The target was a type II toxin-antitoxin system RelE/ParE family toxin from Brevundimonas sp.

Target sequence: MTFSVIVQSPARRDLIRLGDFLVNDNPRAALAAVDAIEAALRSLVTFPERGAEHGYGRRLVIPFGQSGYLADYRIVGVEVHIERVLHMREDR

Starting nanobody, numbered sequentially along the chain: EVQLVESGGGLVQPGGSLRLSCAASGRTISSFVVGWFRQAPGQEREFVALIFIRDGTTDYSDSAKGRFTISRDNAKNTVYLQMNSLKPEDTGVYFCAAQDLSDTPEDYWGQGTQVTVSS

The predicted pose of the binder on its target:
């Protein structure tokens, strides 16, 4: 069973923000982090329910280094809509 | 072109254990995410567990956490699901699924192996 993964505008802006922040601190870590996030989001094509229920949708934990990222998403039919991407420390 | 073959299913008593194997052939699965689904009669297929082959990162469904362990043997191109403390509700056909994360979003599926938990 395959799903389409669609990155919504707020999540696209989140990804740009996260990439910009990391490039200023550690460019090689930034590339590795983006790669890890993209791989995790791509896995939702086959494993859309791997994220735990969170609010009205699901939240995927993406471990990276000593911390990680969160992707908030919803399943709509056969589409996975990525709504937000946050660093774990941004989750308040 | 990847073929997946599951094995290790069978009949087991409640509380028992089984180890499922998913052997991949055709090419190495080093860039893949591989996992397990199960399907009971009359029910939709449900996610059980997955592993990213490249870094060993795992995820589990709520029903699998604490009882099941997914692992890999890269030399044998094989993924395992160790199932402990089995319950009647774990009964179903277990399918291995694999997705090449370095390629277009396509997946590969095995034929399934039956697991029956019954006295």
């Amino acid at each position: 069973m395959t799903f389409s993964v669609i990155v919504q505008s707020p999540a696209r802006r989140d990804l740009i923000r996260l990439g910009d922040f990391l490039v200023n601190d550690n460019p090689r870590a930034a590339l590795a982090a983006v790669d890890a996030i993209e791989a995790a989001l791509r896995s939702l094509v086959t494993f859309p329910e791997r994220g735990a229920e969170h609010g009205y949708g699901r939240r995927l934990v993406i471990p990276f280094g000593q911390s990680g990222y969160l992707a908030d998403y919803r399943i709509v039919g056969v589409e996975v809509h990525i709504e937000r991407v946050l660093h774990m420390r941004e989750d308040r | 072109e990847v073929q997946l073959v599951e094995s290790g299913g069978g009949l087991v008593q409640p509380g028992g254990s089984l180890r499922l194997s998913c052997a991949a052939s055709g090419r190495t699965i080093s860039s893949f995410v591989v996992g397990w689904f199960r399907q009971a009669p009359g029910q939709e297929r449900e996610f059980v567990a997955l592993i990213f082959i490249r870094d060993g990162t795992t995820d589990y469904s709520d029903s699998a956490k604490g009882r099941f362990t997914i692992s890999r043997d890269n030399a044998k191109n094989t993924v395992y699901l160790q199932m402990n403390s089995l319950k009647p509700e774990d009964t179903g056909v277990y399918f291995c699924a694999a997705q090449d994360l370095s390629d277009t979003p396509e997946d590969y599926w095995g034929q399934g192996t039956q697991v029956t938990v019954s006295s």

All structures and binding effects described here were predicted by computation, and none was measured.

The first step was p.Thr57Ile + p.Asp107Ala, best thought of as a predicted upgrade to binding over the starting design. In the binder's CDR3, Asp107 had hydrogen-bonded to target Thr46 and rested against it; alanine gave up the bond but kept the contact. Position 57, in CDR2, had no lasting contact before or after. Holding a carboxylate against the target may have cost more in lost hydration than the bond repaid, although this step did not separate the two substitutions. Both entered the running best.

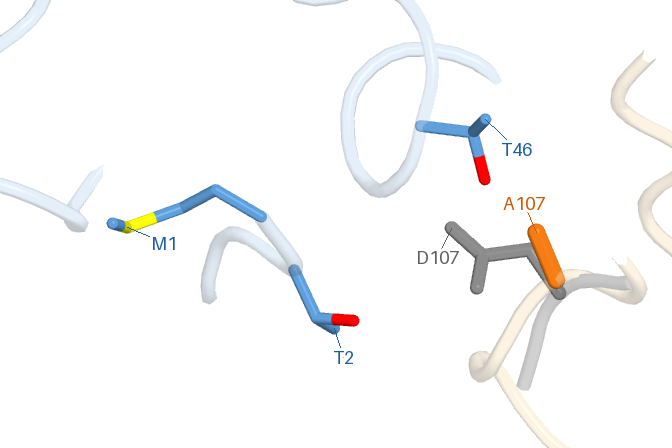
The site of p.Asp107Ala beside target Met1, Thr2 and Thr46, with the old side chain gray, the new one orange and target residues blue. Each close-up shows one of several predicted models, with close polar atoms joined by dashes; the discussion ignores those that don't recur across predictions.

Introduced into the running best, p.Asp59Tyr produced a large loss in predicted binding. Asp59, in CDR2, had lain against target Arg50 and formed a salt bridge with it. With tyrosine there, the binder could not be placed reliably on the target. A neutral ring cannot supply the negative charge that pairs with arginine, which probably accounted for the loss. Aspartate stayed.

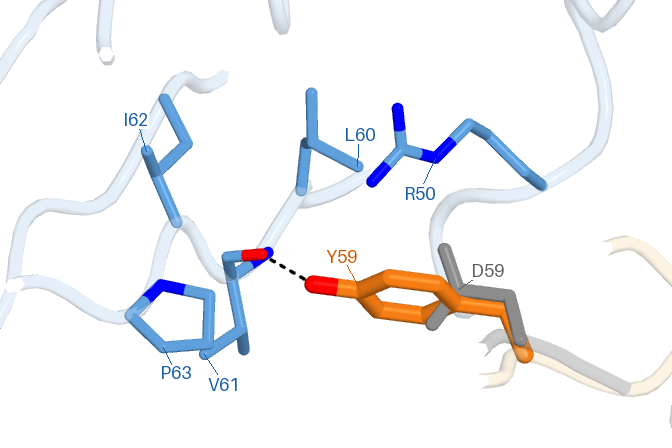
The substitution p.Asp59Tyr with target Arg50 and Leu60 through Pro63.

The predicted affinity of the p.Ala97Tyr + p.Gln99Arg variant, compared with that of the running best, was far lower. In CDR3, Ala97 had only grazed target Thr46 and Phe47, while Gln99 had nestled against Thr46 and hydrogen-bonded to it and to the backbone of target Arg42. No dependable complex emerged for the variant. Either larger side chain could have crowded this site, and arginine cannot accept a hydrogen bond as an amide does. Neither was kept.

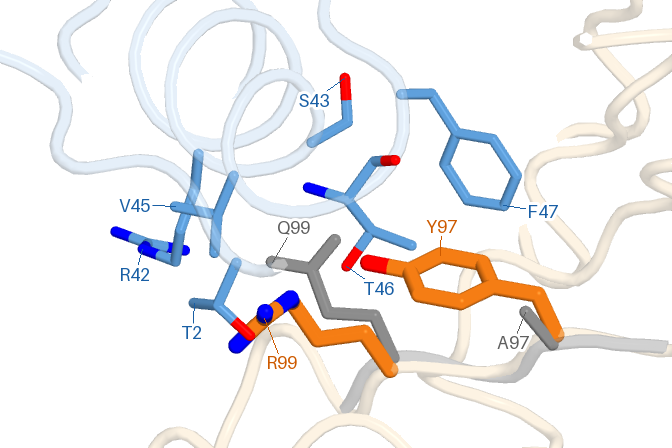
The p.Ala97Tyr + p.Gln99Arg variant overlaid on the earlier pose, near target Arg42, Thr46 and Phe47.

The pair p.Phe52Ile + p.Gln99Asn amounted to a severe downgrade to modelled binding. Phe52, in CDR2, had leaned on target Ser43 and Arg50, but the variant's placement was too uncertain to assign new contacts. Asparagine retained the amide of Gln99 on a chain one carbon shorter, perhaps too short to reach target Arg42 and Thr46. Isoleucine could also have contributed, and both substitutions were dropped.

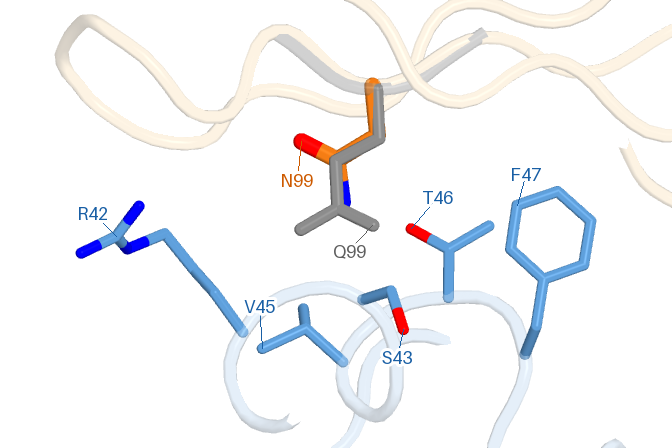
The site of p.Gln99Asn, overlaid on the earlier pose, with target Arg42, Ser43, Val45, Thr46 and Phe47.

When p.Asp55Asn + p.Pro105Gly + p.Ala107Asp was introduced, it produced a loss in computed binding. Position 55, in CDR2, had no stable contact in either form. In CDR3, the ring of Pro105 had sat against target Val45, which glycine hardly reached. Asp107 recovered its hydrogen bond to target Thr46, while the binder's framework Phe37 lost contact with that threonine. The regained bond evidently did not offset the combined costs, which may have included a more flexible loop. The running best was unchanged.

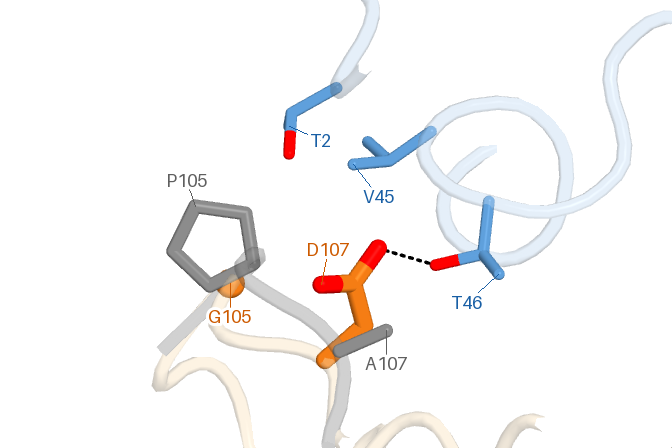
The substitutions p.Pro105Gly + p.Ala107Asp with target Thr2, Val45 and Thr46.

For p.Asp59Leu, the expected affinity was much lower than that of the running best, and the substitution was discarded. Leucine is branched like aspartate but cannot form a salt bridge with target Arg50, and no trustworthy binding geometry was found. Since an aromatic and an aliphatic replacement had fared alike, the missing carboxylate was the likeliest common cause.

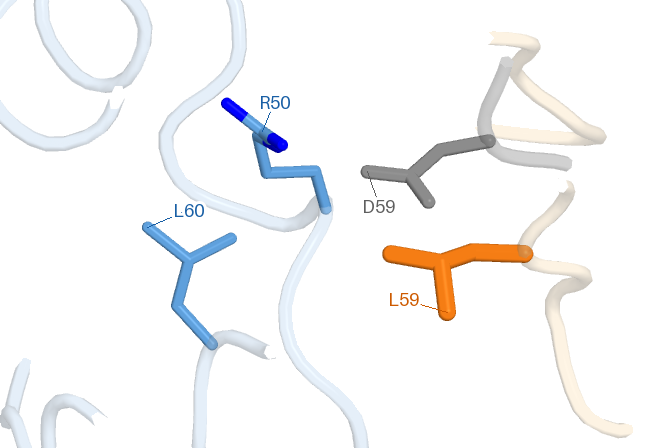
The site of p.Asp59Leu beside target Arg50 and Leu60.

The step p.Leu50Gly + p.Phe52Tyr + p.Ala107Phe could be regarded as a major downgrade to predicted binding. Leu50, in CDR2, had covered target Phe47 and Arg50, and glycine removed that nonpolar side chain entirely. Tyrosine added a hydroxyl where Phe52 had met target Ser43 and Arg50, and phenylalanine added bulk where Ala107 had met target Thr46. Without a reliable complex, or the substitutions tried singly, the loss could not be apportioned. All three were set aside.

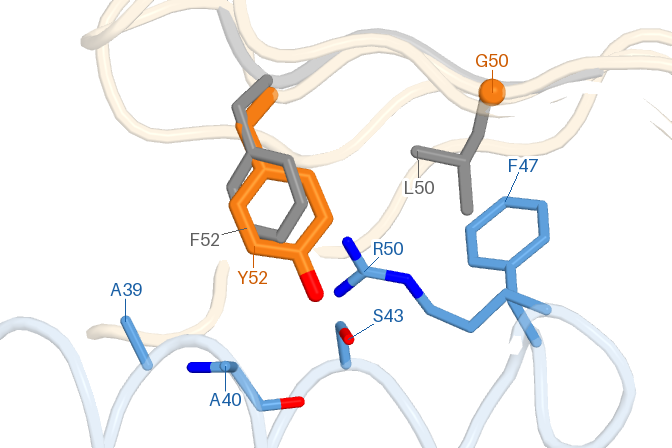
The substitutions p.Leu50Gly + p.Phe52Tyr overlaid on the earlier pose, with target Ala39, Ser43, Phe47 and Arg50.

Placed in the running best, p.Leu101Phe brought a steep loss in modelled binding. Leu101, in CDR3, had fitted against target Arg42 and Ser43 while its backbone hydrogen-bonded to Arg42. The variant had no convincing position on the target. Phenylalanine is also hydrophobic, so shape was the probable difficulty: a rigid ring might not fit while the backbone stayed close enough to bond. Leucine was retained.

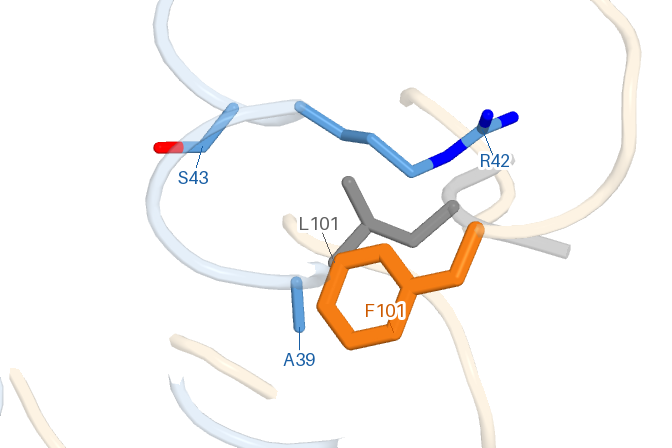
The substitution p.Leu101Phe with target Ala39, Arg42 and Ser43.

The p.Ser31Asn + p.Leu50Met + p.Ser102Gly variant's affinity was predicted to be higher than that of the running best. Met50 preserved the contacts of leucine with target Phe47 and Arg50. Position 31, in CDR1, still had no persistent partner, and Gly102, in CDR3, now brushed target Arg42. Elsewhere, binder Val33 gained contact with target Ser43, binder Phe52 reached target Ala39, and binder Gln99 picked up a hydrogen bond to the backbone of target Thr46, although Ala107 loosened from that residue. Flexible methionine or glycine may have let the interface settle differently, but no substitution could be credited alone. All three were carried forward.

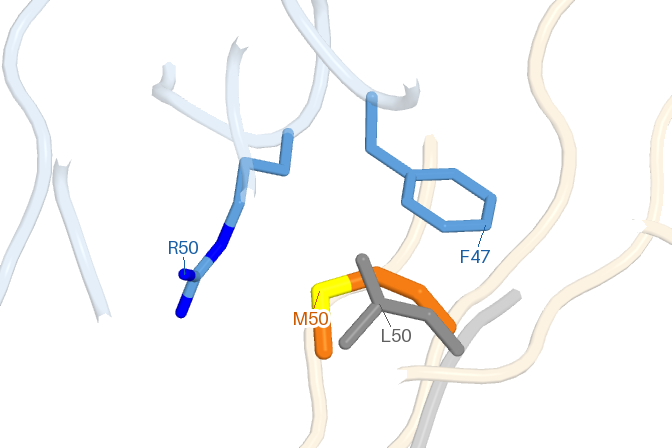
The site of p.Leu50Met beside target Phe47 and Arg50.

The single substitution p.Phe52Met counted as an upgrade to computed binding and joined the running best. Phenylalanine had touched target Ala39, Ser43 and Arg50, whereas methionine kept only Ala39. These contacts did not explain the gain. Possibly a slender, adaptable chain suited the surface of the target helix better than a ring did.

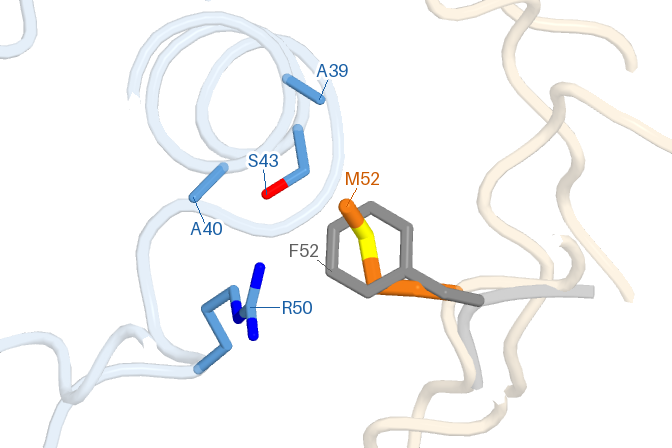
The substitution p.Phe52Met with target Ala39, Ala40, Ser43 and Arg50.

Introducing p.Ile57Leu + p.Ala107Val produced essentially no net change in predicted binding. Ile57 by now lay against target Pro63, and leucine did the same. Ala107 had only skimmed target Thr2 and Thr46, while valine made fuller contact with Thr2. Both positions seemed to tolerate modest changes among nonpolar side chains, though opposing effects could have cancelled. The running best kept Ile57 and Ala107.

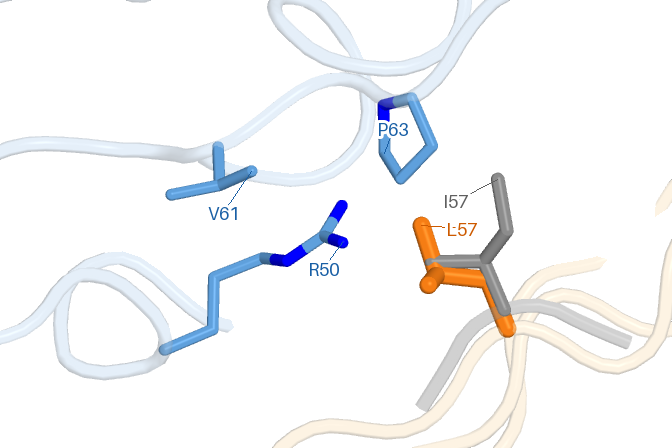
The site of p.Ile57Leu near target Arg50, Val61 and Pro63.

With p.Val33Asn + p.Asp59Ser + p.Gln99Met, modelled affinity was far below that of the running best, and the binder adopted a different pose. Val33, in CDR1, had contacted target Ser43 and Phe47; asparagine instead met target Val34 and hydrogen-bonded to target Asp35. Ser59 lay against target Gly19, with the salt bridge to Arg50 gone. Met99 touched target Leu31, Ala32 and Asp35 in place of glutamine's bonds to Arg42 and Thr46. Removing both polar anchors plausibly left little to hold the original orientation. The variant was not adopted.

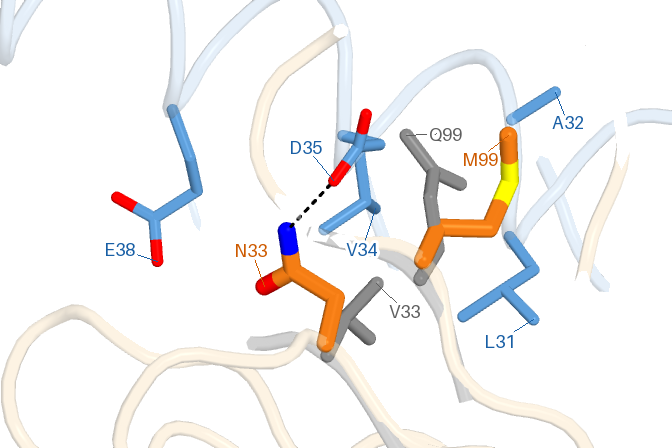
The substitutions p.Val33Asn + p.Gln99Met, with the earlier binder overlaid on the variant's pose, near target Leu31, Ala32, Val34 and Asp35.

The combination p.Val33Leu + p.Arg54His was best read as a large predicted downgrade to binding. Leu33 maintained contact with target Ser43 and Phe47. In CDR2, however, Arg54 had formed a salt bridge with target Asp35, and the shorter, mostly neutral histidine found no regular partner. Binder Met52, Gln99 and Leu101 also lost their packing against target Ala39, Val45 and Arg42, respectively. The missing charge pair, a wedging effect of the larger leucine, or both could have loosened the interface. Val33 and Arg54 remained.

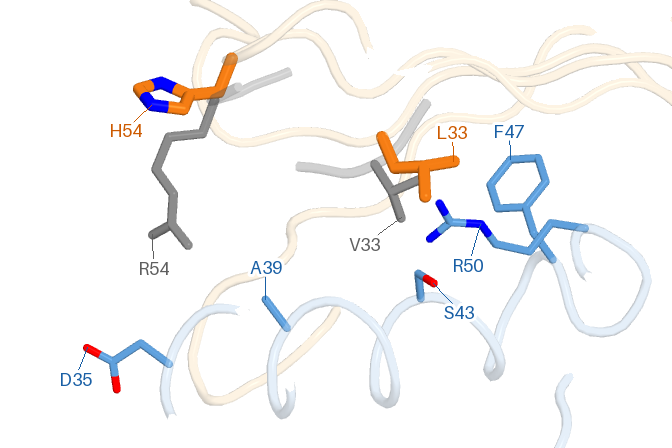
The substitutions p.Val33Leu + p.Arg54His with target Asp35, Ala39, Ser43, Phe47 and Arg50.

Added to the running best, p.Gly102Asn left computed binding about the same. The faint contact of glycine with target Arg42 disappeared, and binder Gln99 lost both its contact with target Val45 and its bond to the backbone of target Thr46. Those particular interactions therefore appeared to matter little. Glycine was kept.

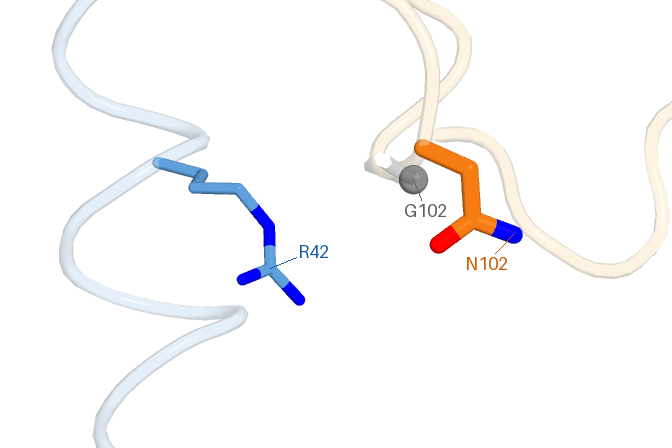
The site of p.Gly102Asn beside target Arg42.

The affinity expected of p.Ala107Asp on its own was far lower than that of the running best. Alanine had made only glancing contact with target Thr2 and Thr46, yet aspartate left the binder without a credible bound arrangement. Since so little packing was at stake, the penalty probably came from bringing a charge against these neutral residues. This isolated result supported the reading of the earlier steps that had removed and restored Asp107, and it fitted the tolerance of valine. Alanine stayed.

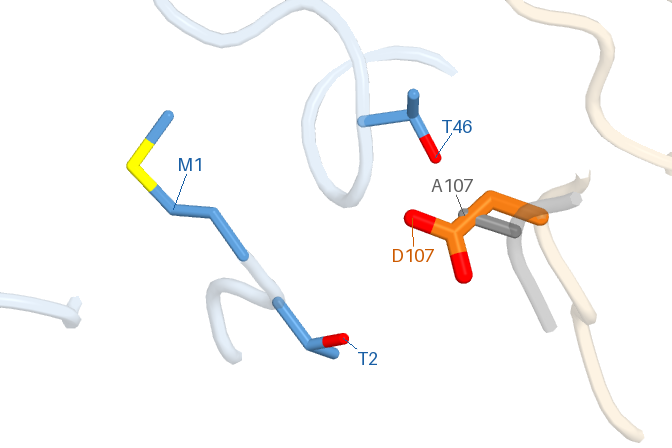
The substitution p.Ala107Asp with target Met1, Thr2 and Thr46.

The step p.Gly35Tyr + p.Arg54Asn + p.Ala97Ser represented a sharp downgrade to predicted binding. Binder Gly35, in CDR1, had just reached target Phe47, and Ala97 had lightly touched target Thr46 and Phe47. The variant could not be positioned with confidence. Tyrosine may have lacked room, serine put a hydroxyl near a nonpolar ring, and asparagine lacked the charge to pair with target Asp35. Their separate effects were unresolved, and none was carried forward.

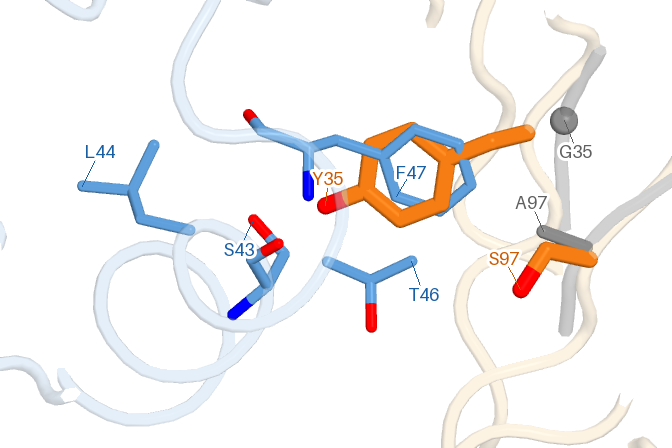
The substitutions p.Gly35Tyr + p.Ala97Ser overlaid on the earlier pose, with target Ser43, Leu44, Thr46 and Phe47.

The best design overall carried p.Ser31Asn + p.Leu50Met + p.Phe52Met + p.Thr57Ile + p.Ser102Gly + p.Asp107Ala. It was predicted to bind far better than the starting nanobody, and its interface was modelled with confidence.

Final sequence: EVQLVESGGGLVQPGGSLRLSCAASGRTISNFVVGWFRQAPGQEREFVAMIMIRDGITDYSDSAKGRFTISRDNAKNTVYLQMNSLKPEDTGVYFCAAQDLGDTPEAYWGQGTQVTVSS

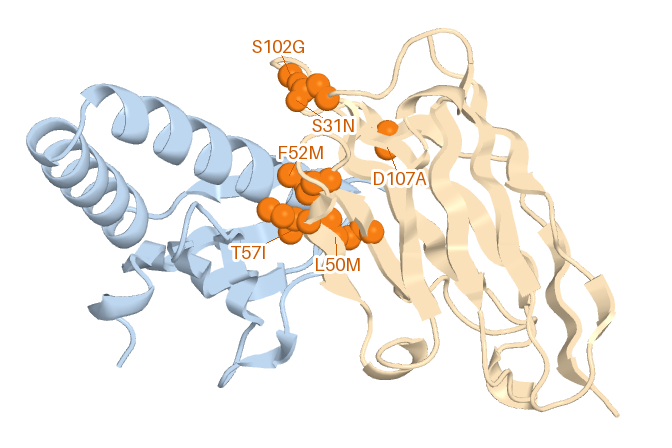
The whole final complex, with the target pale blue, the binder pale orange and side chains that differ from the start shown as orange spheres.

The predictions favored a binder that surrounded target Phe47 with nonpolar side chains, here Val33, Met50 and the nanobody's own framework Phe37 and Phe47, and flanked this patch with matched polar groups. The clearest of these was the carboxylate of Asp59, paired with target Arg50. Gln99, bonding to target Arg42 and Thr46, and positively charged Arg54, paired with target Asp35, also appeared important, though they were changed only alongside other residues. Along the target helix, the models preferred leucine at binder position 101 and methionine at 52 over phenylalanine. Binder Ile57 and Pro105 added nonpolar contact with target Pro63 and Val45, and position 107 was best left small and uncharged.

The predictions disfavored aspartate at binder position 107, even though it could form a hydrogen bond, as well as neutral replacements for Asp59 and an aromatic ring at 101. With less certainty, they also argued against replacing Gln99 or Arg54, removing the side chain at 50, or adding bulk at 33, 35 and 97, close to target Phe47.